# Shaping an antibody Fv against a DUF3077 protein

The target is a DUF3077 domain-containing protein from Pseudomonadota. The site is a largely helical surface with an adjoining loop, where hydrophobic and charged side chains lie close together.

Target sequence: MSKKKFHCQAVTHAGIKSISITDDTHHFCLTLEDAGNRLNALKEAIAIGKYPIAMELVNSCAKLMTGPTVKYYVTQHDAEKFLHSLDKALHH

Starting Fv: VH: QVQLQESGPGLVKPSQTLSLTCTVSGYSIINYYADNWIRQHPGKGLEWIGYIFESGNTYYNPSLKSRVTISRDTSKNQFSLKLSSVTAADTAVYYCARQHGNLGYWGQGTLVTVSS VL: DVVMTQSPLSLPVTLGQPASISCRSSQSLVDEYGDNYLEWFQQRPGQSPRLLIYGASNLESGVPDRFSGSGSGTDFTLKISRVEAEDVGVYYCYQNRFDNPTFGQGTKLEIK

The two are predicted to dock like this:
Amino acid sequence: MSKKKFHCQAVTHAGIKSISITDDTHHFCLTLEDAGNRLNALKEAIAIGKYPIAMELVNSCAKLMTGPTVKYYVTQHDAEKFLHSLDKALHH
Amino acid sequence: QVQLQESGPGLVKPSQTLSLTCTVSGYSIINYYADNWIRQHPGKGLEWIGYIFESGNTYYNPSLKSRVTISRDTSKNQFSLKLSSVTAADTAVYYCARQHGNLGYWGQGTLVTVSS
Amino acid sequence: DVVMTQSPLSLPVTLGQPASISCRSSQSLVDEYGDNYLEWFQQRPGQSPRLLIYGASNLESGVPDRFSGSGSGTDFTLKISRVEAEDVGVYYCYQNRFDNPTFGQGTKLEIK
């Protein structure tokens, strides 16, 4: 069961690249490294057909302490869409 | 039309390392897969050895983990199996298989005999 | 490890008659979303395994519709509605829910 659509885009602020991930109600900024790790985790889960994919998102761009963490369960229906959006943002 | 083909020596001496390569060819529109090694002992069933992801991450059967290495050469569309310290119990037909969700693509298999 | 137990291990069948193979897992293969991580393979004499059924009940492309799969959780069944000569071989169930995928011991189907 899918609850969210994710929109991913590359953003640059003060010369630093990062990945913005939004759903209908949340907004995260991830470092390129963290976003890349998420992309690989999605690819691996899809490859072996293990759903739902448990994922926790938290801001990683700022030098602040971790903010609120949001836990997601990505279903088979939405996993490839999320992967495609994230892959495009990382490698546009 | 993904095609897989195993290659390597058919005879290995005890205590040596069994080394096999799987060459993947044909058209693939999907880049998310896990490449498996699976073996079948003579007159017996199938045993999963391990798989390697596109990323290079590997997972192994716990019973074999201390002796198994699976690796990938993406430039040649190949992945390989090394099984160290072999004994007669390692005599089997070895299959490579590509998983995309399901284990849908299998090689023809290659017999490896461990004998003095 | 998840133990996959098949029954029967040897299945002689008259040509044109139905055949049924049972697979039982030592742990549940269904997740909280109702998906079963159970596949069925056919291995004809001298050939590599061939995927027949995935997700316990979904027929793989190119597999004849006389094959069907059923069951959920720990008990699964592969059925052939009318056995043909080409169906001779060994049939395996396989689970991929956990970190160590495992196969059943196989059921040898023969024409009597």

HC and LC mark residues of the binder's heavy and light chains, numbered sequentially along each chain rather than by an antibody scheme. All structures and binding changes here are computed, not measured.

## Around target I48 and the adjoining loop

What does HC Y51->W do in CDR-H2, where the tyrosine rests against target I48? Predicted binding is essentially unchanged, and the starting design remains the running best. Tryptophan meets the same isoleucine and HC Y59 gains a hydrogen bond to target E44. Either aromatic ring seems able to cover this hydrophobic spot.

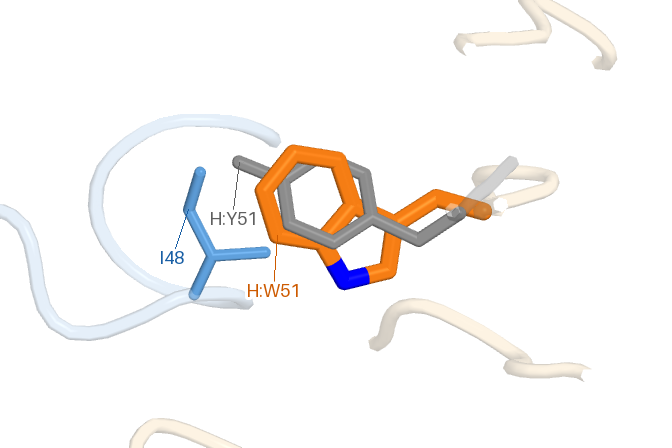
HC Y51->W beside target I48, with the old side chain in gray, the new one in orange and the target in blue. The close-ups each come from a single predicted structure, whose polar contacts are dashed; only those that persist from model to model count as bonds in the text.

How does LC D35->N fare in CDR-L1, where the aspartate has no lasting contact with the target? This mutant is predicted to bind better and becomes the running best. The asparagine hydrogen-bonds to the backbone of target Y51, and LC N96 gains a backbone hydrogen bond to target K50. An amide can donate a hydrogen bond where a carboxylate cannot, which probably suits the exposed backbone of this loop.

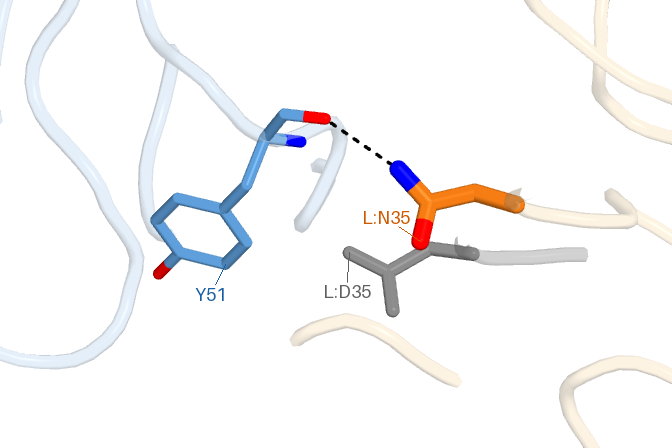
LC D35->N beside target Y51.

## The heavy-chain loops and the target helices

What follows from pairing HC H100->P with HC G101->A in CDR-H3? The histidine only grazes target I46 and A47, while the glycine shares a backbone-to-backbone hydrogen bond with A47. The pair is strongly disfavored by the calculation and is dropped. No reliable bound arrangement emerges. Proline and alanine both restrict the backbone more than the residues they replace, so the loop may lose its fit, but their effects cannot be separated.

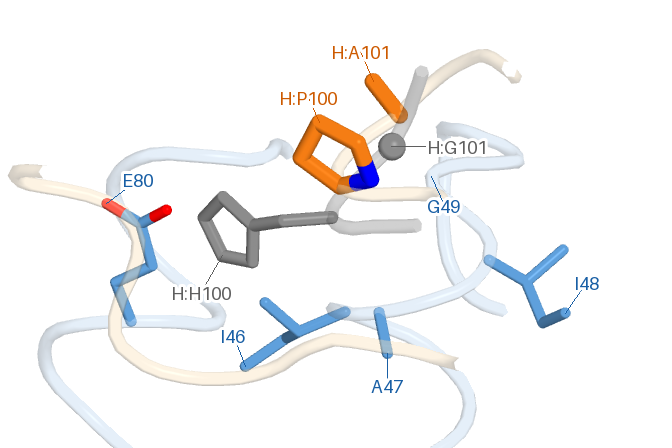
HC H100->P and HC G101->A with target I46, A47, I48, G49 and E80.

What is the effect of HC F53->H, at a CDR-H2 phenylalanine that lies across target E44, A47 and I48? Predicted binding is sharply reduced, so phenylalanine stays. The complex is too uncertain for its contacts to be read. A smaller, more polar ring is plausibly a poor cover for the alanine and isoleucine.

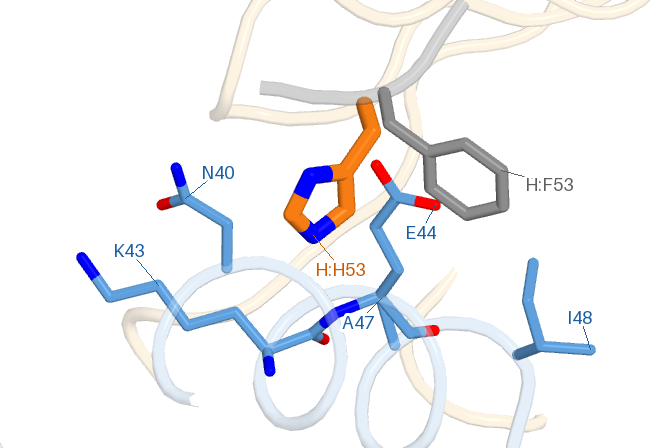
HC F53->H with target N40, K43, E44, A47 and I48.

How do HC Y32->W and HC S55->E behave together? The CDR-H1 tyrosine nestles among target K43, I46 and L83, and the CDR-H2 serine hydrogen-bonds to target E44. The mutant is expected to be a far weaker binder and is set aside. Its placement on the target is uncertain. Tryptophan may crowd the helices, and glutamate may repel E44; either or both could be responsible.

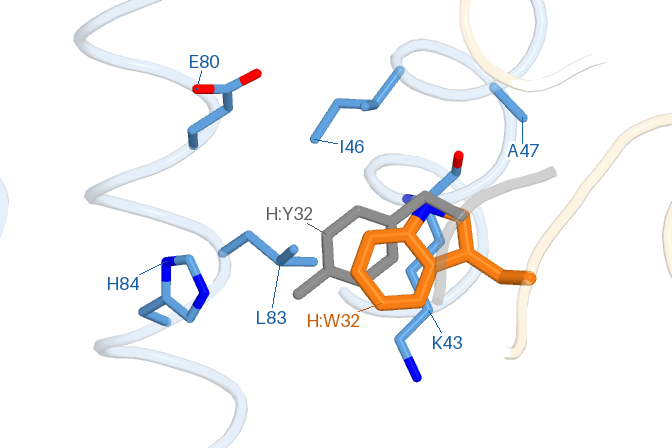
HC Y32->W with target K43, I46, A47, E80, L83 and H84.

What happens with HC G101->L, at the glycine whose backbone bonds to target A47? The predicted effect is negative, and glycine is retained. Leucine preserves that bond and reaches target I46 and Y51, while HC S55 settles against target N40. These added contacts do not explain the decline. The loop may prefer a shape that glycine adopts most easily, which would also fit the earlier mutant carrying alanine here.

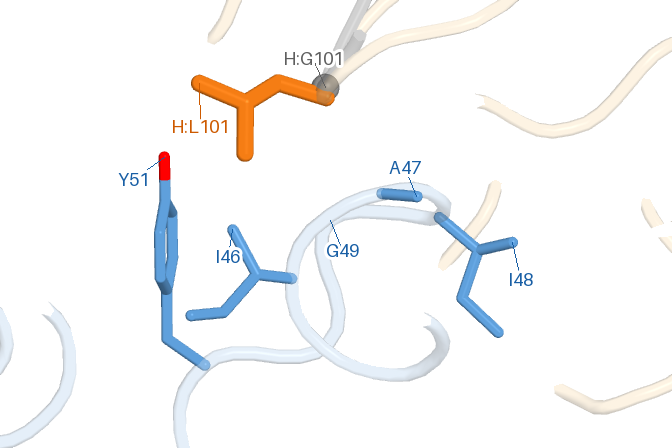
HC G101->L with target I46, A47, I48, G49 and Y51.

And HC Q99->W, where the CDR-H3 glutamine leans on target I48? This mutant is predicted to bind much worse, leaving the running best as it is. The calculation finds no dependable pose, so the reason is conjecture: a rigid indole may be too bulky for the base of this loop.

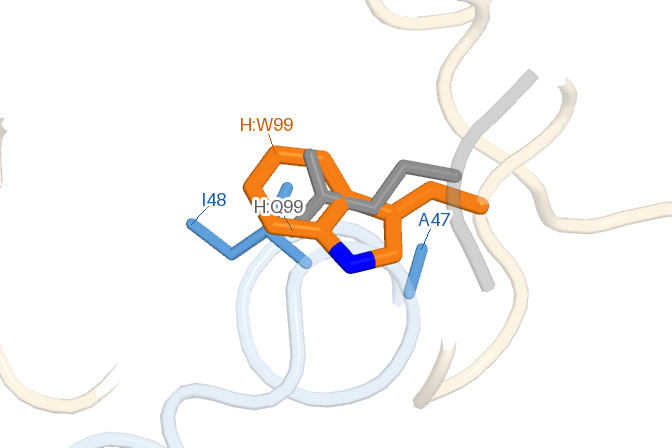
HC Q99->W beside target A47 and I48.

What does HC F53->K do in place of the ring covering target E44, A47 and I48? The calculation heavily disfavors it, and it is not kept. No trustworthy complex is produced. Lysine could in principle pair with E44, but this result and the histidine result suggest that a broad nonpolar surface matters more.

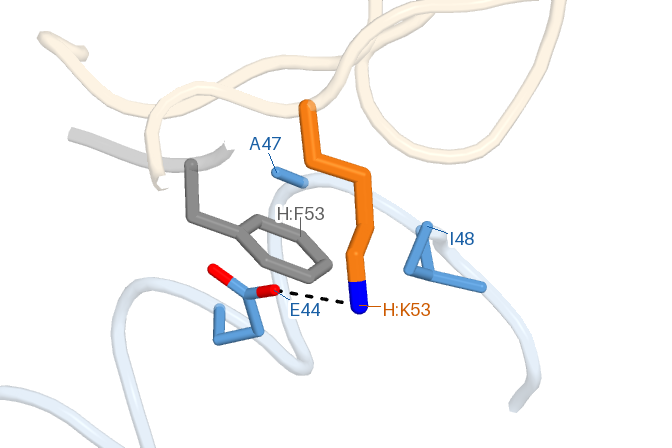
HC F53->K with target E44, A47 and I48.

What comes of HC D35->W, at a CDR-H1 aspartate with no persistent target contact? Predicted binding is improved, and the mutation joins LC D35->N in the running best. Tryptophan makes no steady contact either, but HC H100 now presses against target I46 and hydrogen-bonds to target E80. The benefit is probably indirect: replacing a charge with a large aromatic group may reposition the neighboring CDR-H3.

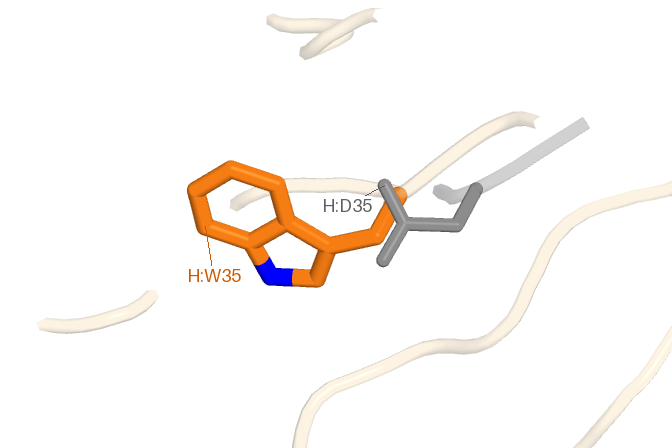
HC D35->W, with no target residue near enough to be drawn.

## The light-chain loops and the edge of CDR-H2

How does HC S55->N combine with LC Y33->V? The serine touches target N40 and hydrogen-bonds to E44, while the CDR-L1 tyrosine sits against target P52. The predicted effect is neutral, and neither mutation is carried forward. Asparagine keeps the E44 bond, and valine contacts target M1 and P52.

Elsewhere, HC Y32 bonds to target H84, HC Q99 meets target I48, and LC Y37 bonds to the backbone of target Y51. In exchange, HC H100 loses its packing against target I46 and LC N96 its backbone bond to target K50. The gains and losses may simply balance.

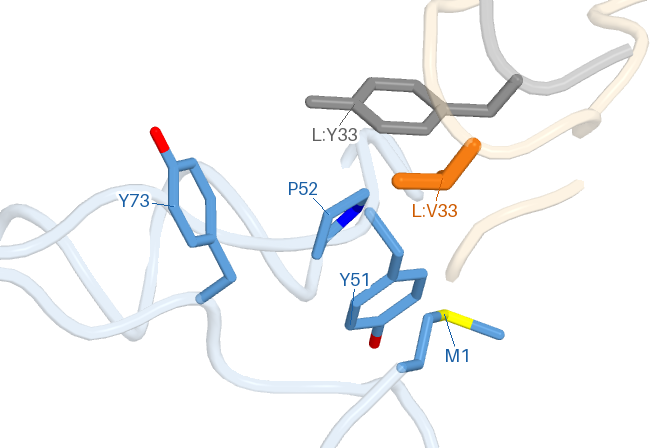
LC Y33->V with target M1, Y51, P52 and Y73.

What about LC N35->Y, replacing the asparagine that bonds to the backbone of target Y51? The mutant is expected to be a weaker binder, so asparagine stays. Tyrosine finds no stable contact, and HC H100 slips off target I46, although LC Y37 bonds to the target Y51 backbone and LC F98 gains a backbone bond to target K50. Of aspartate, asparagine and tyrosine, only the small amide makes the loop bond from this position, which likely explains the preference.

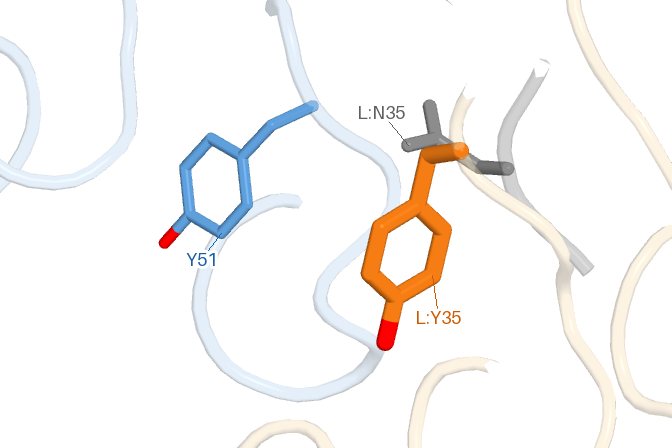
LC N35->Y beside target Y51.

How does the interface respond to LC R97->K, at a CDR-L3 arginine whose backbone hydrogen-bonds to target K50? Predicted binding stays about level, and the running best keeps arginine. Lysine makes the same bond, presumably because a main-chain contact depends little on which long, basic side chain is attached.

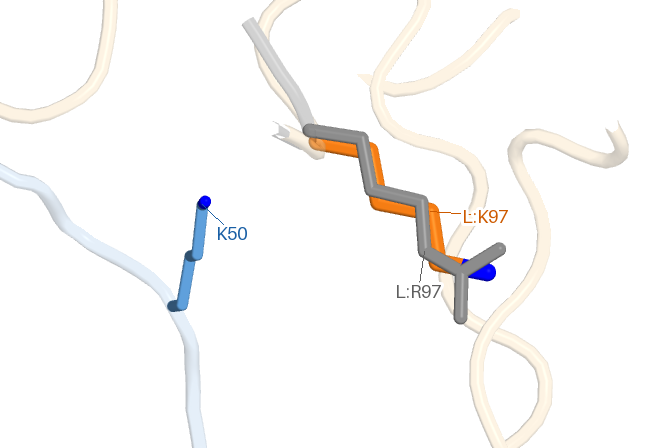
LC R97->K beside target K50.

What does LC F98->Y do next door, where the phenylalanine just brushes target K50? The calculation has no real preference, and phenylalanine remains. Tyrosine touches K50 just as lightly, so its hydroxyl appears to find no useful partner.

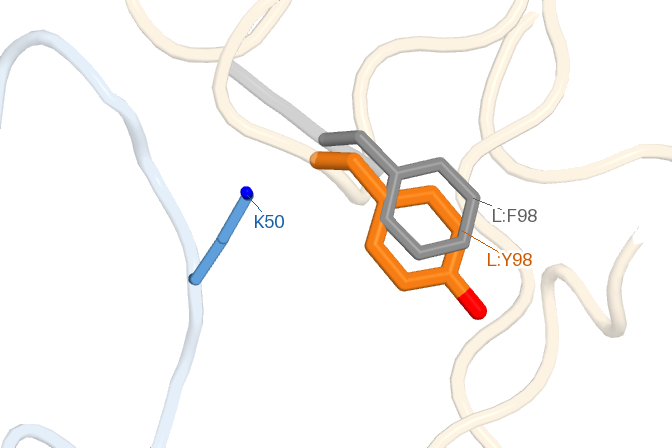
LC F98->Y beside target K50.

## Helices and loop across both chains

What results from HC F53->Y together with LC D31->N? The phenylalanine covers target E44, A47 and I48, while the CDR-L1 aspartate scarcely reaches target Y51. The predicted effect is strongly negative, and both mutations are discarded.

The tyrosine still lies on target E44 and A47 and bonds to the E44 backbone, but it leaves I48, and HC S55 loses its bond to E44. The new asparagine bonds to the backbone of target Y51. Further hydrogen bonds join HC Y59 to target E44, HC Q99 to the target I48 backbone, and the LC F98 backbone to target K50. These polar gains may fail to replace the lost hydrophobic cover. That reading fits the other substitutions of HC F53, though the light-chain mutation could share the blame.

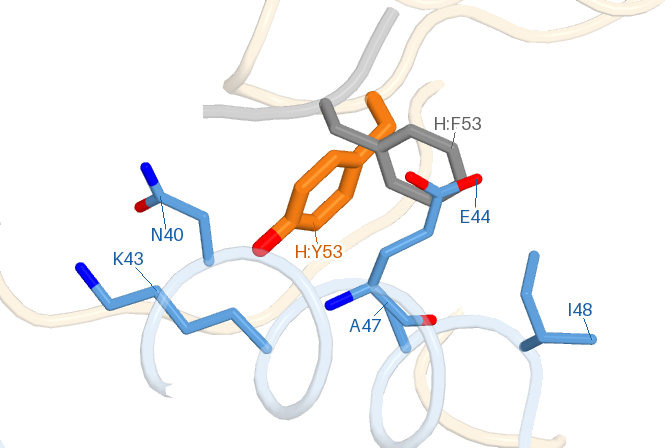
HC F53->Y with target N40, K43, E44, A47 and I48.

How does HC H100->Y fare alongside LC N96->G? The histidine lies against target I46 and hydrogen-bonds to E80, and the CDR-L3 asparagine bonds through its backbone to target K50. The pair is favored by the calculation and enters the running best. Tyrosine keeps the histidine's contacts and adds a hydrogen bond to target Q76, glycine preserves the K50 bond, and HC Y32 gains a bond to target E80. The longer aromatic side chain may span the helices better, and glycine may let CDR-L3 relax, but neither mutation is tested alone.

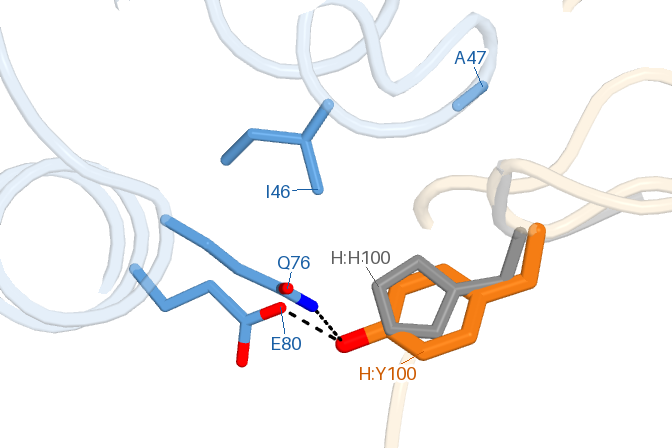
HC H100->Y with target I46, A47, Q76 and E80.

## The whole interface

The best design overall carries HC D35->W, HC H100->Y, LC D35->N and LC N96->G. It is predicted to bind far better than the starting Fv, and its interface is modelled with confidence.

Final Fv: VH: QVQLQESGPGLVKPSQTLSLTCTVSGYSIINYYAWNWIRQHPGKGLEWIGYIFESGNTYYNPSLKSRVTISRDTSKNQFSLKLSSVTAADTAVYYCARQYGNLGYWGQGTLVTVSS VL: DVVMTQSPLSLPVTLGQPASISCRSSQSLVDEYGNNYLEWFQQRPGQSPRLLIYGASNLESGVPDRFSGSGSGTDFTLKISRVEAEDVGVYYCYQGRFDNPTFGQGTKLEIK

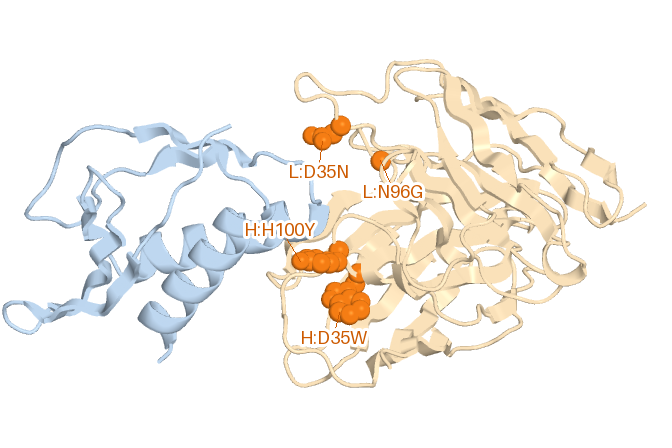
The final complex, with the target in pale blue, the binder in pale orange and side chains that differ from the start as orange spheres.

On the target helices, the predictions favor aromatic cover bordered by hydrogen bonds. Phenylalanine suits HC 53, over target A47 and I48, while HC 51 accepts tyrosine or tryptophan against I48. Tyrosines at HC 32 and HC 100 lie on target I46 and bond to the polar group of Q76, E80 and H84. Small, neutral polar residues at HC 55 and HC 57 serve target E44. Glycine is preferred at HC 101, where the backbone meets target A47, and tryptophan at HC 35 seems to help from behind the interface.

Along the target loop from K50 to P52, the predictions favor hydrogen bonds involving the backbone: asparagine at LC 35 for target Y51, and the main chain of LC 96 and LC 97 for target K50. Conservative changes at LC 97 and LC 98 are tolerated.

The predictions argue against polar or charged replacements at HC 53, against tryptophan at HC 99, leucine at HC 101 or tyrosine at LC 35, and probably against stiffening CDR-H3. They also disfavor tryptophan at HC 32 paired with glutamate at HC 55. Added contacts alone are a poor guide, since several mutants gain them and are still predicted to bind worse.